Researcher: The surface this nanobody covers is a mostly helical patch on an archaeal YgjP-like metallopeptidase domain-containing protein.

The target sequence is: MTPDEVHELVSRWAKELGVYPKRVRFQKMKYKWASASSKGTLTFSVDILELPYEVVEYIVVHELIHIKVGSPRHNRLFRALLSSYIPDWQALQRELMSYSSPGGIQE

The starting nanobody is: QVQLVQSGGGLVQAGGSLRLSCAASVRLSSISDMGWYRQAPGKQRELVADITTSGSTLYADSGKGRFTISRDNAKNTVYLQMNRLKPEDTAVYYCHAYSNRDDEFTAWGQGTQVTVSS

A model of the two together, with the target as the first chain:
Amino acid sequence: MTPDEVHELVSRWAKELGVYPKRVRFQKMKYKWASASSKGTLTFSVDILELPYEVVEYIVVHELIHIKVGSPRHNRLFRALLSSYIPDWQALQRELMSYSSPGGIQE
Amino acid sequence: QVQLVQSGGGLVQAGGSLRLSCAASVRLSSISDMGWYRQAPGKQRELVADITTSGSTLYADSGKGRFTISRDNAKNTVYLQMNRLKPEDTAVYYCHAYSNRDDEFTAWGQGTQVTVSS
Repeated sequence: MTPDEVHELVSRWAKELGVYPKRVRFQKMKYKWASASSKGTLTFSVDILELPYEVVEYIVVHELIHIKVGSPRHNRLFRALLSSYIPDWQALQRELMSYSSPGGIQE
Repeated sequence: QVQLVQSGGGLVQAGGSLRLSCAASVRLSSISDMGWYRQAPGKQRELVADITTSGSTLYADSGKGRFTISRDNAKNTVYLQMNRLKPEDTAVYYCHAYSNRDDEFTAWGQGTQVTVSS
């Protein structure tokens, strides 16, 4: 995927979820694929660009829901929203876990 | 692997009632929360109701005041009582379970059609 395609995913899903992230940026991240700040900044590891589209989509939705809920926790509201929009998220989570951690090249 | 077996759907007249059941293959005490989602044709799947191990309930606005979720630990079963049904309640209803005790997991039931005729 390209950074522009990730920006497009963020834009479409932000509208669907009714959230408005302030910034999207890419950087090398050692321990995470992505993060969302309380100020509305989405940060993605550059390594997500090597992942399949549906896995990147899962990551995008996951972080946008953290912004919508206003919590880094997987509380009941977070889980309800995730299960509503990505019913198969468990399979995508398992696929994501099969790759090397962010900060390395997936082999 | 947790298995969820649903029963209780069908066709009902507007204003009628249905009770959905969902039996789990494991003790309910090992499941963090359990409940129902629904999906109408061409629409996003949405939460209907949810209940935790401690008995705390959560209801979506669409069914609030008409739907009641409950649990029976002896039968490993969660129930959704749906009253004063409307045509807008027509959807496939999916039982859902979530746990984060040992490993984080989810499970879905097979789905049951609820059709509310005017």

How do they meet?

Modeller: The binder's CDR2 gathers around target Arg76, which forms a salt bridge with binder Asp50, while binder Asp33 pairs with target Arg79. CDR3 lies against target Trp89 and Gln90, and framework residues cover the stretch from Ala80 to Pro87. Numbering is sequential along each chain, without an antibody scheme. All structures and binding changes here are computed predictions, not observations.

Researcher: Each trial alters the binder, and the best design so far is the reference. If Glu104 to Trp were the only difference, would binding stay the same?

Modeller: No, it is predicted to fall sharply. In CDR3, Glu104 rests against target Trp89. The variant has no reliable placement on the target, so the cause is uncertain, but a bulky indole may not fit where a flexible acid does.

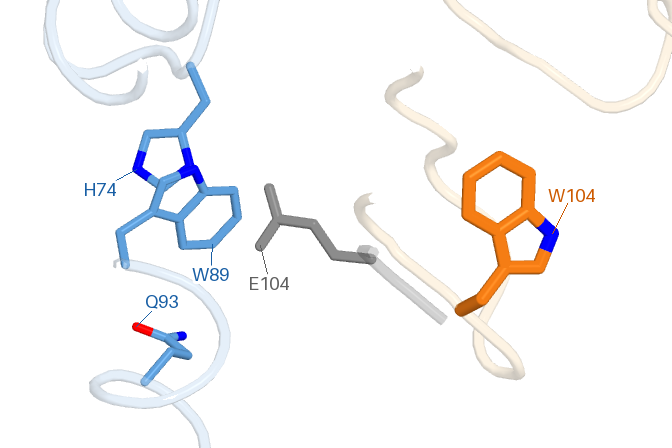
Glu104 to Trp on the earlier pose near target His74, Trp89 and Gln93, with the old side chain gray, the new one orange and target residues blue. Here and below, any dashes link polar atoms that lie close in one sampled model; the text follows the consensus of the predictions, so the two can differ.

Researcher: Is the variant with Asp50 to Glu and Thr57 to Tyr predicted to be the better binder?

Modeller: No, predicted far worse. Both sit in CDR2, where Asp50 pairs with target Arg76 and Thr57 only grazes it. No convincing complex emerges. Glutamate keeps the charge but may overshoot the salt bridge, although the larger tyrosine could equally be responsible.

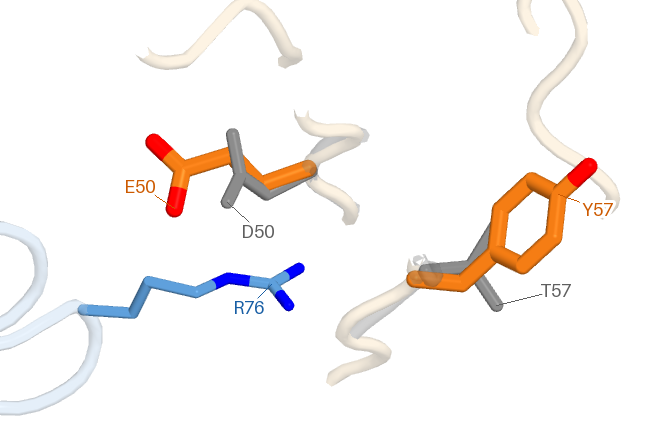
Asp50 to Glu and Thr57 to Tyr, overlaid on the earlier pose beside target Arg76.

Researcher: Rate Ser56 to Asn as positive, negative or null for affinity.

Modeller: Null, most likely, by prediction. Ser56 in CDR2 hydrogen-bonds to target Arg76 through both backbone and side chain. Asparagine, also small and polar, does the same, which may explain the tie. The reference keeps serine.

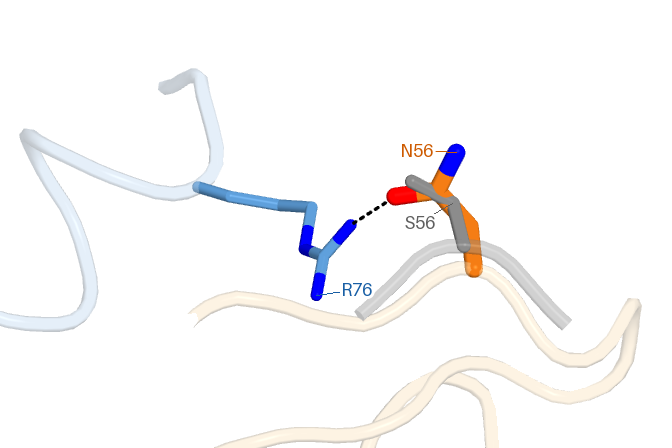
Ser56 to Asn beside target Arg76.

Researcher: Estimate whether Asp33 to Tyr with Thr106 to Ile improves, impairs or maintains binding.

Modeller: It likely impairs it, and the predicted loss is large. Asp33 in CDR1 forms the salt bridge to target Arg79, while Thr106 in CDR3 touches target Trp89 and hydrogen-bonds to Gln90. The pair removes a charge and a hydroxyl and adds bulk. With no trustworthy pose, neither replacement can be singled out.

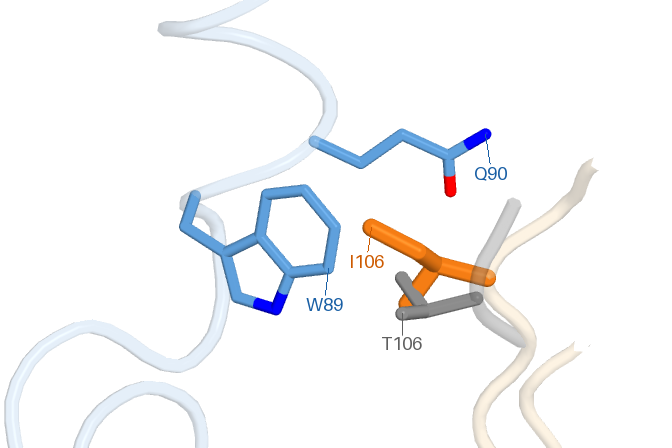
Thr106 to Ile, overlaid on the earlier pose near target Trp89 and Gln90.

Researcher: Tell me whether Asp50 to Asn with Leu58 to Ile affects binding.

Modeller: It seems to: predicted binding weakens greatly, and the binder finds no clear position. Asparagine has aspartate's shape but lacks the charge for a salt bridge with target Arg76. That is a plausible cause, though isoleucine also moves the branch point at position 58, a CDR2 site just brushing the same arginine.

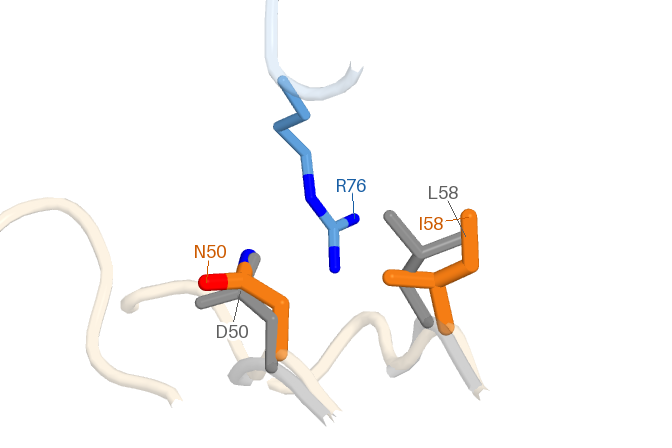
Asp50 to Asn and Leu58 to Ile, overlaid on the earlier pose around target Arg76.

Researcher: With Thr106 to Asn alone, would binding remain the same?

Modeller: No, it is expected to drop steeply. Threonine fits against target Trp89 and bonds to Gln90, whereas the asparagine variant cannot be placed with confidence. Polarity alone is evidently not enough, and the larger amide may crowd this spot.

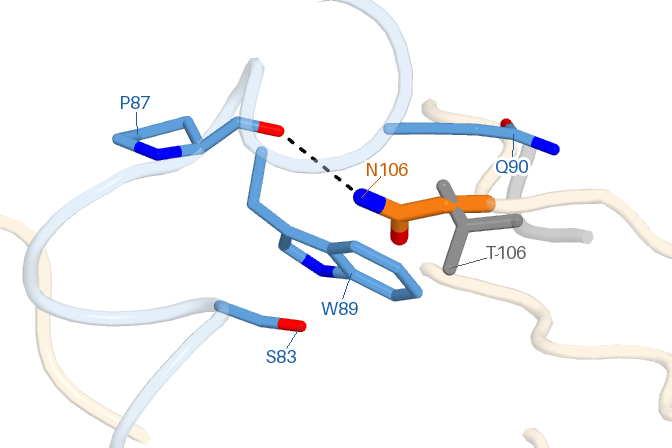
Thr106 to Asn with target Ser83, Pro87, Trp89 and Gln90.

Researcher: Does Thr57 to Glu with Phe105 to Val give a better predicted binder?

Modeller: Yes, predicted better, and it becomes the reference. Position 57 only skims target Arg76 before and after, as CDR3 position 105 does target Gln90. Elsewhere, binder Leu58 settles against Arg76 and Glu104 against target His74, while binder Tyr98 loses touch with Trp89. Extra negative charge near an arginine, or a smaller side chain letting CDR3 shift, might help, but the contacts don't establish either.

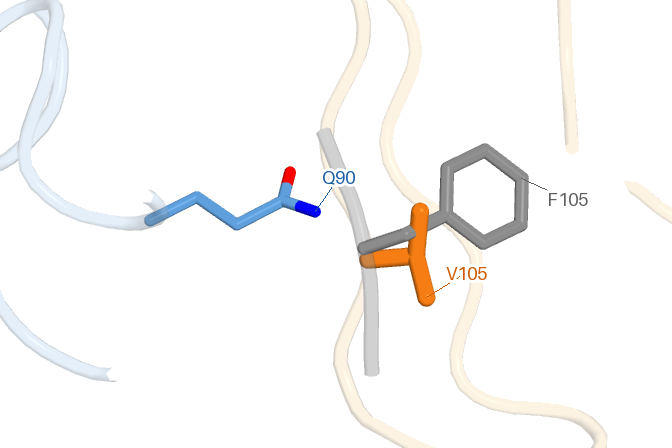
Phe105 to Val beside target Gln90.

Researcher: How would you rate Ile51 to Trp with Leu58 to Trp for affinity?

Modeller: Most likely negative, with a large predicted loss. In CDR2, Ile51 is at the fringe of target Arg76 and Leu58 now leans on it. The variant yields no dependable complex. Either large ring could crowd the arginine or distort the loop.

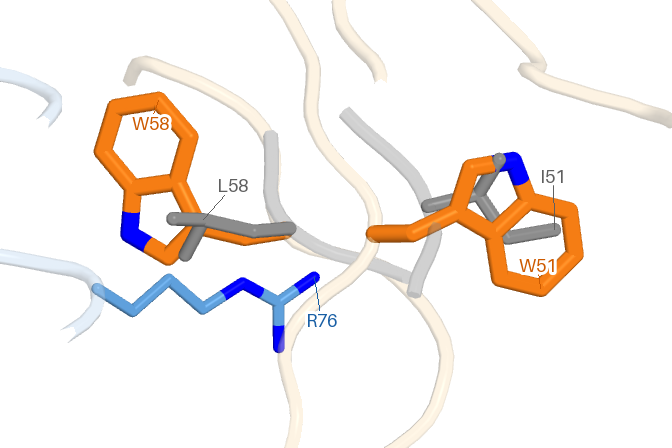
Ile51 to Trp and Leu58 to Trp, overlaid on the earlier pose around target Arg76.

Researcher: Does Ser56 to Thr improve, impair or maintain binding?

Modeller: It likely impairs it severely, as predicted, leaving the pose uncertain. Threonine retains the hydroxyl that serine offers target Arg76, but branches right next to the backbone. Since asparagine is tolerated in the starting design, that branching seems a likelier problem than size, perhaps straining the loop that also bonds to Arg76.

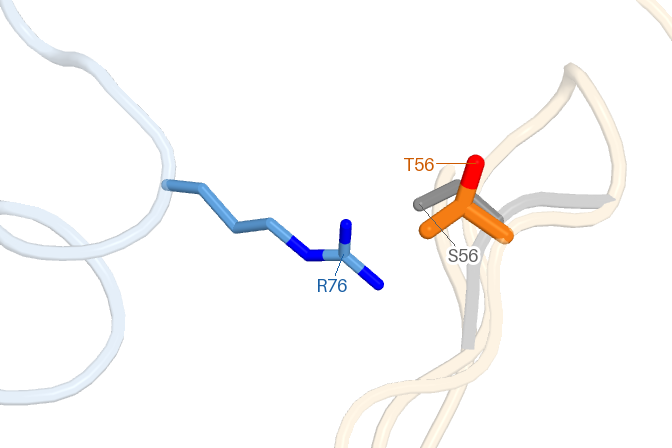
Ser56 to Thr, overlaid on the earlier pose beside target Arg76.

Researcher: Does Asp50 to Gly with Leu58 to Ile affect binding?

Modeller: It seems to: modelled binding is much weaker, with no settled arrangement. Glycine removes the side chain that pairs with target Arg76, and isoleucine reshapes a nonpolar contact with it. Both variants containing Ile58 also lack Asp50, so the effects remain entangled.

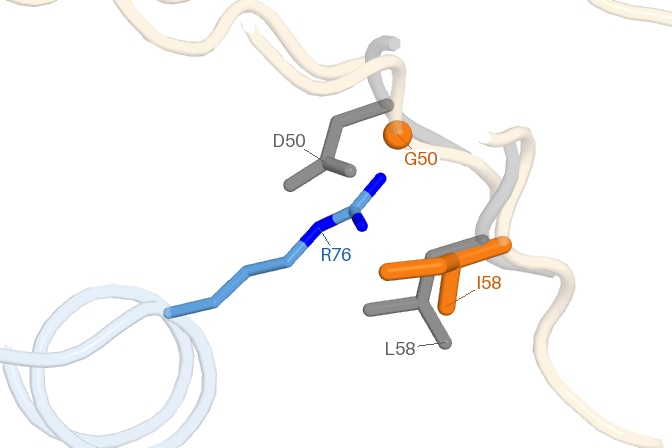
Asp50 to Gly and Leu58 to Ile, overlaid on the earlier pose around target Arg76.

Researcher: If Tyr98 to Trp were the only change from the reference, would binding hold steady?

Modeller: No, it is predicted to increase, and this becomes the reference. Tyr98 in CDR3 lies against target Arg79. Tryptophan keeps that contact and reaches Leu82 and Trp89, so its broader ring probably covers this largely nonpolar patch better. Binder His96 also gains contact with target Ser83, and Val105 with Gln90, while Thr106 loses its side-chain hydrogen bond to Gln90.

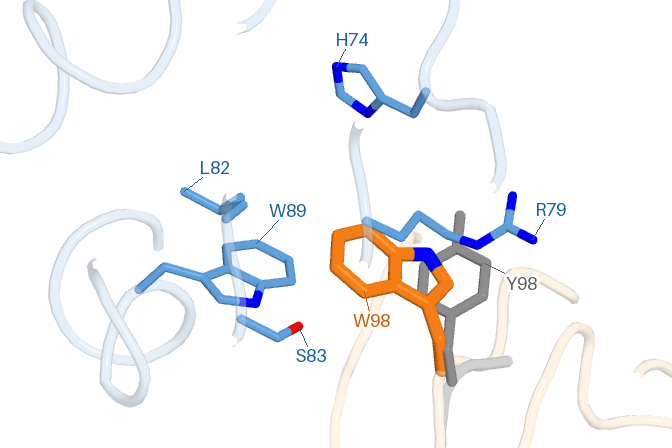
Tyr98 to Trp among target His74, Arg79, Leu82, Ser83 and Trp89.

Researcher: Is the Thr106 to Ile variant predicted to bind better?

Modeller: No, predicted much worse, and without a credible pose. Here Thr106 touches target Trp89 and bonds to Gln90 only through its backbone, so a lost side-chain bond to Gln90 cannot explain it. Together with the asparagine result, this suggests limited room.

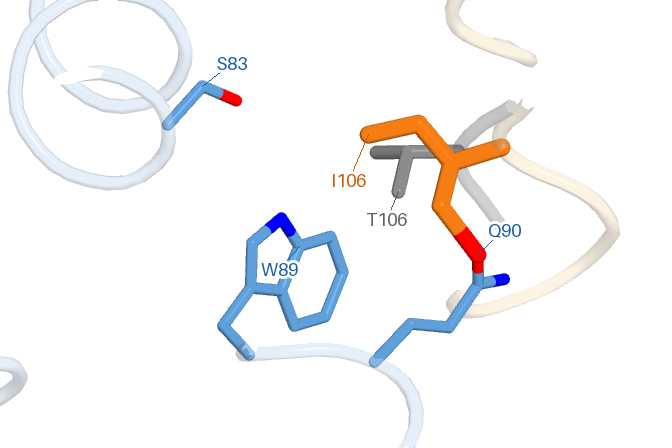
Thr106 to Ile near target Ser83, Trp89 and Gln90.

Researcher: Rate Asp50 to Tyr with Leu58 to Phe for affinity.

Modeller: Negative, most likely, by a wide predicted margin. In this reference Asp50 holds target Arg76 by a salt bridge and a backbone hydrogen bond, with Leu58 alongside. Aromatic rings can stack on arginine, but this pair gives no well-defined complex. Lost charge, crowding or both may be responsible.

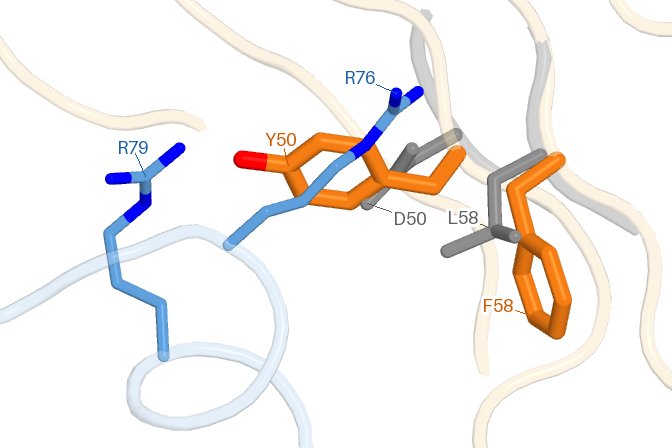
Asp50 to Tyr and Leu58 to Phe, overlaid on the earlier pose near target Arg76 and Arg79.

Researcher: Estimate the effect on binding of Thr52 to Gln with Thr106 to Ala.

Modeller: It likely improves, according to the prediction, and both replacements enter the reference. Thr52 in CDR2 simply rests against target Arg76, while the longer glutamine adds a hydrogen bond. Ala106 retains the Trp89 contact and the backbone bond to Gln90, consistent with a site that suits small residues. Binder His96 loses its close packing with target Ser83. The new bond may drive the gain, but neither replacement appears alone.

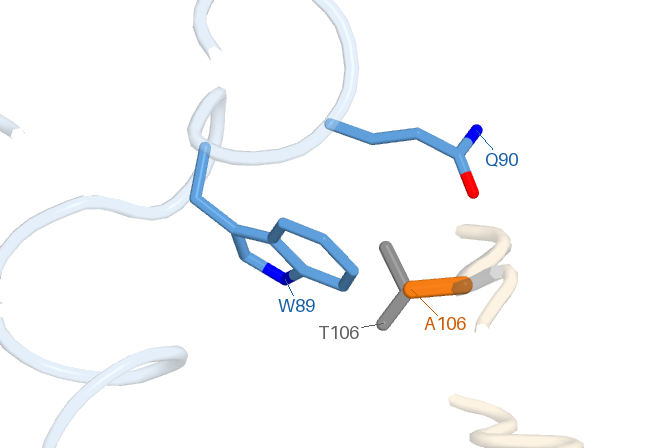
Thr106 to Ala beside target Trp89 and Gln90.

Researcher: Tell me whether Trp98 to Glu affects binding.

Modeller: It seems to: predicted binding weakens drastically, and the placement becomes unreliable. Glutamate might in principle pair with target Arg79, but it gives up the ring spanning Arg79, Leu82 and Trp89. This site appears to need broad aromatic coverage more than charge.

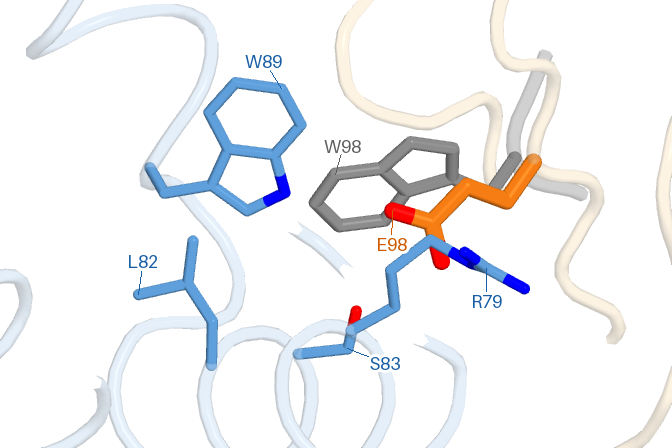
Trp98 to Glu, overlaid on the earlier pose among target Arg79, Leu82, Ser83 and Trp89.

Researcher: Would binding stay the same with only Asp33 to Thr?

Modeller: No, a large decrease is predicted, with no firm pose. Neutral threonine cannot replace aspartate's salt bridge to target Arg79. As this replacement stands alone, and the variant containing Tyr33 also fares badly, the charge pair probably matters.

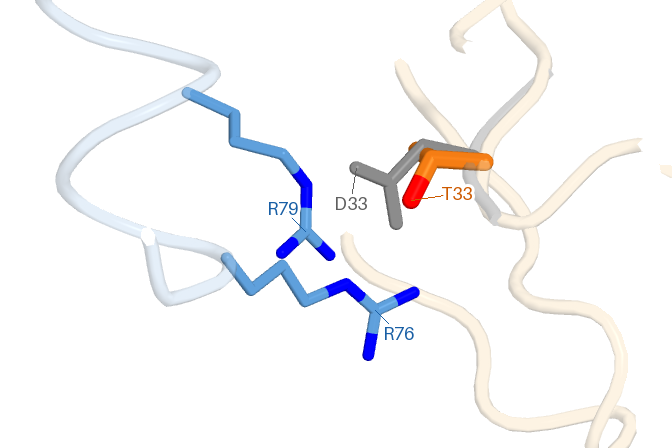
Asp33 to Thr, overlaid on the earlier pose near target Arg76 and Arg79.

Researcher: Which design is best overall?

Modeller: The one carrying Thr52 to Gln, Thr57 to Glu, Tyr98 to Trp, Phe105 to Val and Thr106 to Ala. It is predicted to bind far better than the start, though confidence in its interface is only moderate.

Its sequence is: QVQLVQSGGGLVQAGGSLRLSCAASVRLSSISDMGWYRQAPGKQRELVADIQTSGSELYADSGKGRFTISRDNAKNTVYLQMNRLKPEDTAVYYCHAWSNRDDEVAAWGQGTQVTVSS

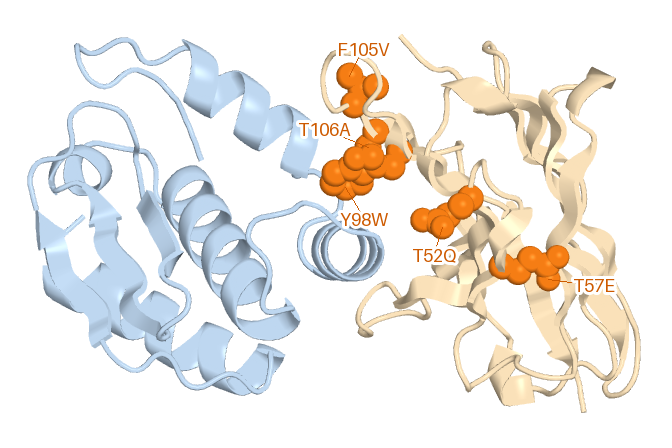
The whole final complex, with the target pale blue, the binder pale orange and side chains that differ from the start as orange spheres.

Researcher: What does this target want from a binder?

Modeller: The predictions favor short acids facing its arginines: binder Asp33 for target Arg79, and Asp50 for Arg76, although Asp50 never changes alone. Around Arg76 they also favor hydrogen bonding from Gln52 and from serine or asparagine at 56, with Leu58 alongside.

In CDR3 they favor tryptophan at 98, covering target Arg79, Leu82 and Trp89, and a small residue at 106, whose backbone bonds to Gln90. Binder Glu104 and His96 hydrogen-bond to target His74 and Ser83 in the final model. Framework Tyr37, Gln44, Arg45 and Trp108 cover the stretch from target Ser83 to Pro87, but their preferences are untested.

The predictions argue against removing either aspartate, and against threonine at 56, glutamate at 98, tryptophan at 104, and isoleucine or asparagine at 106. Large aromatics in CDR2 around target Arg76 also look unfavorable, though that evidence comes only from paired replacements.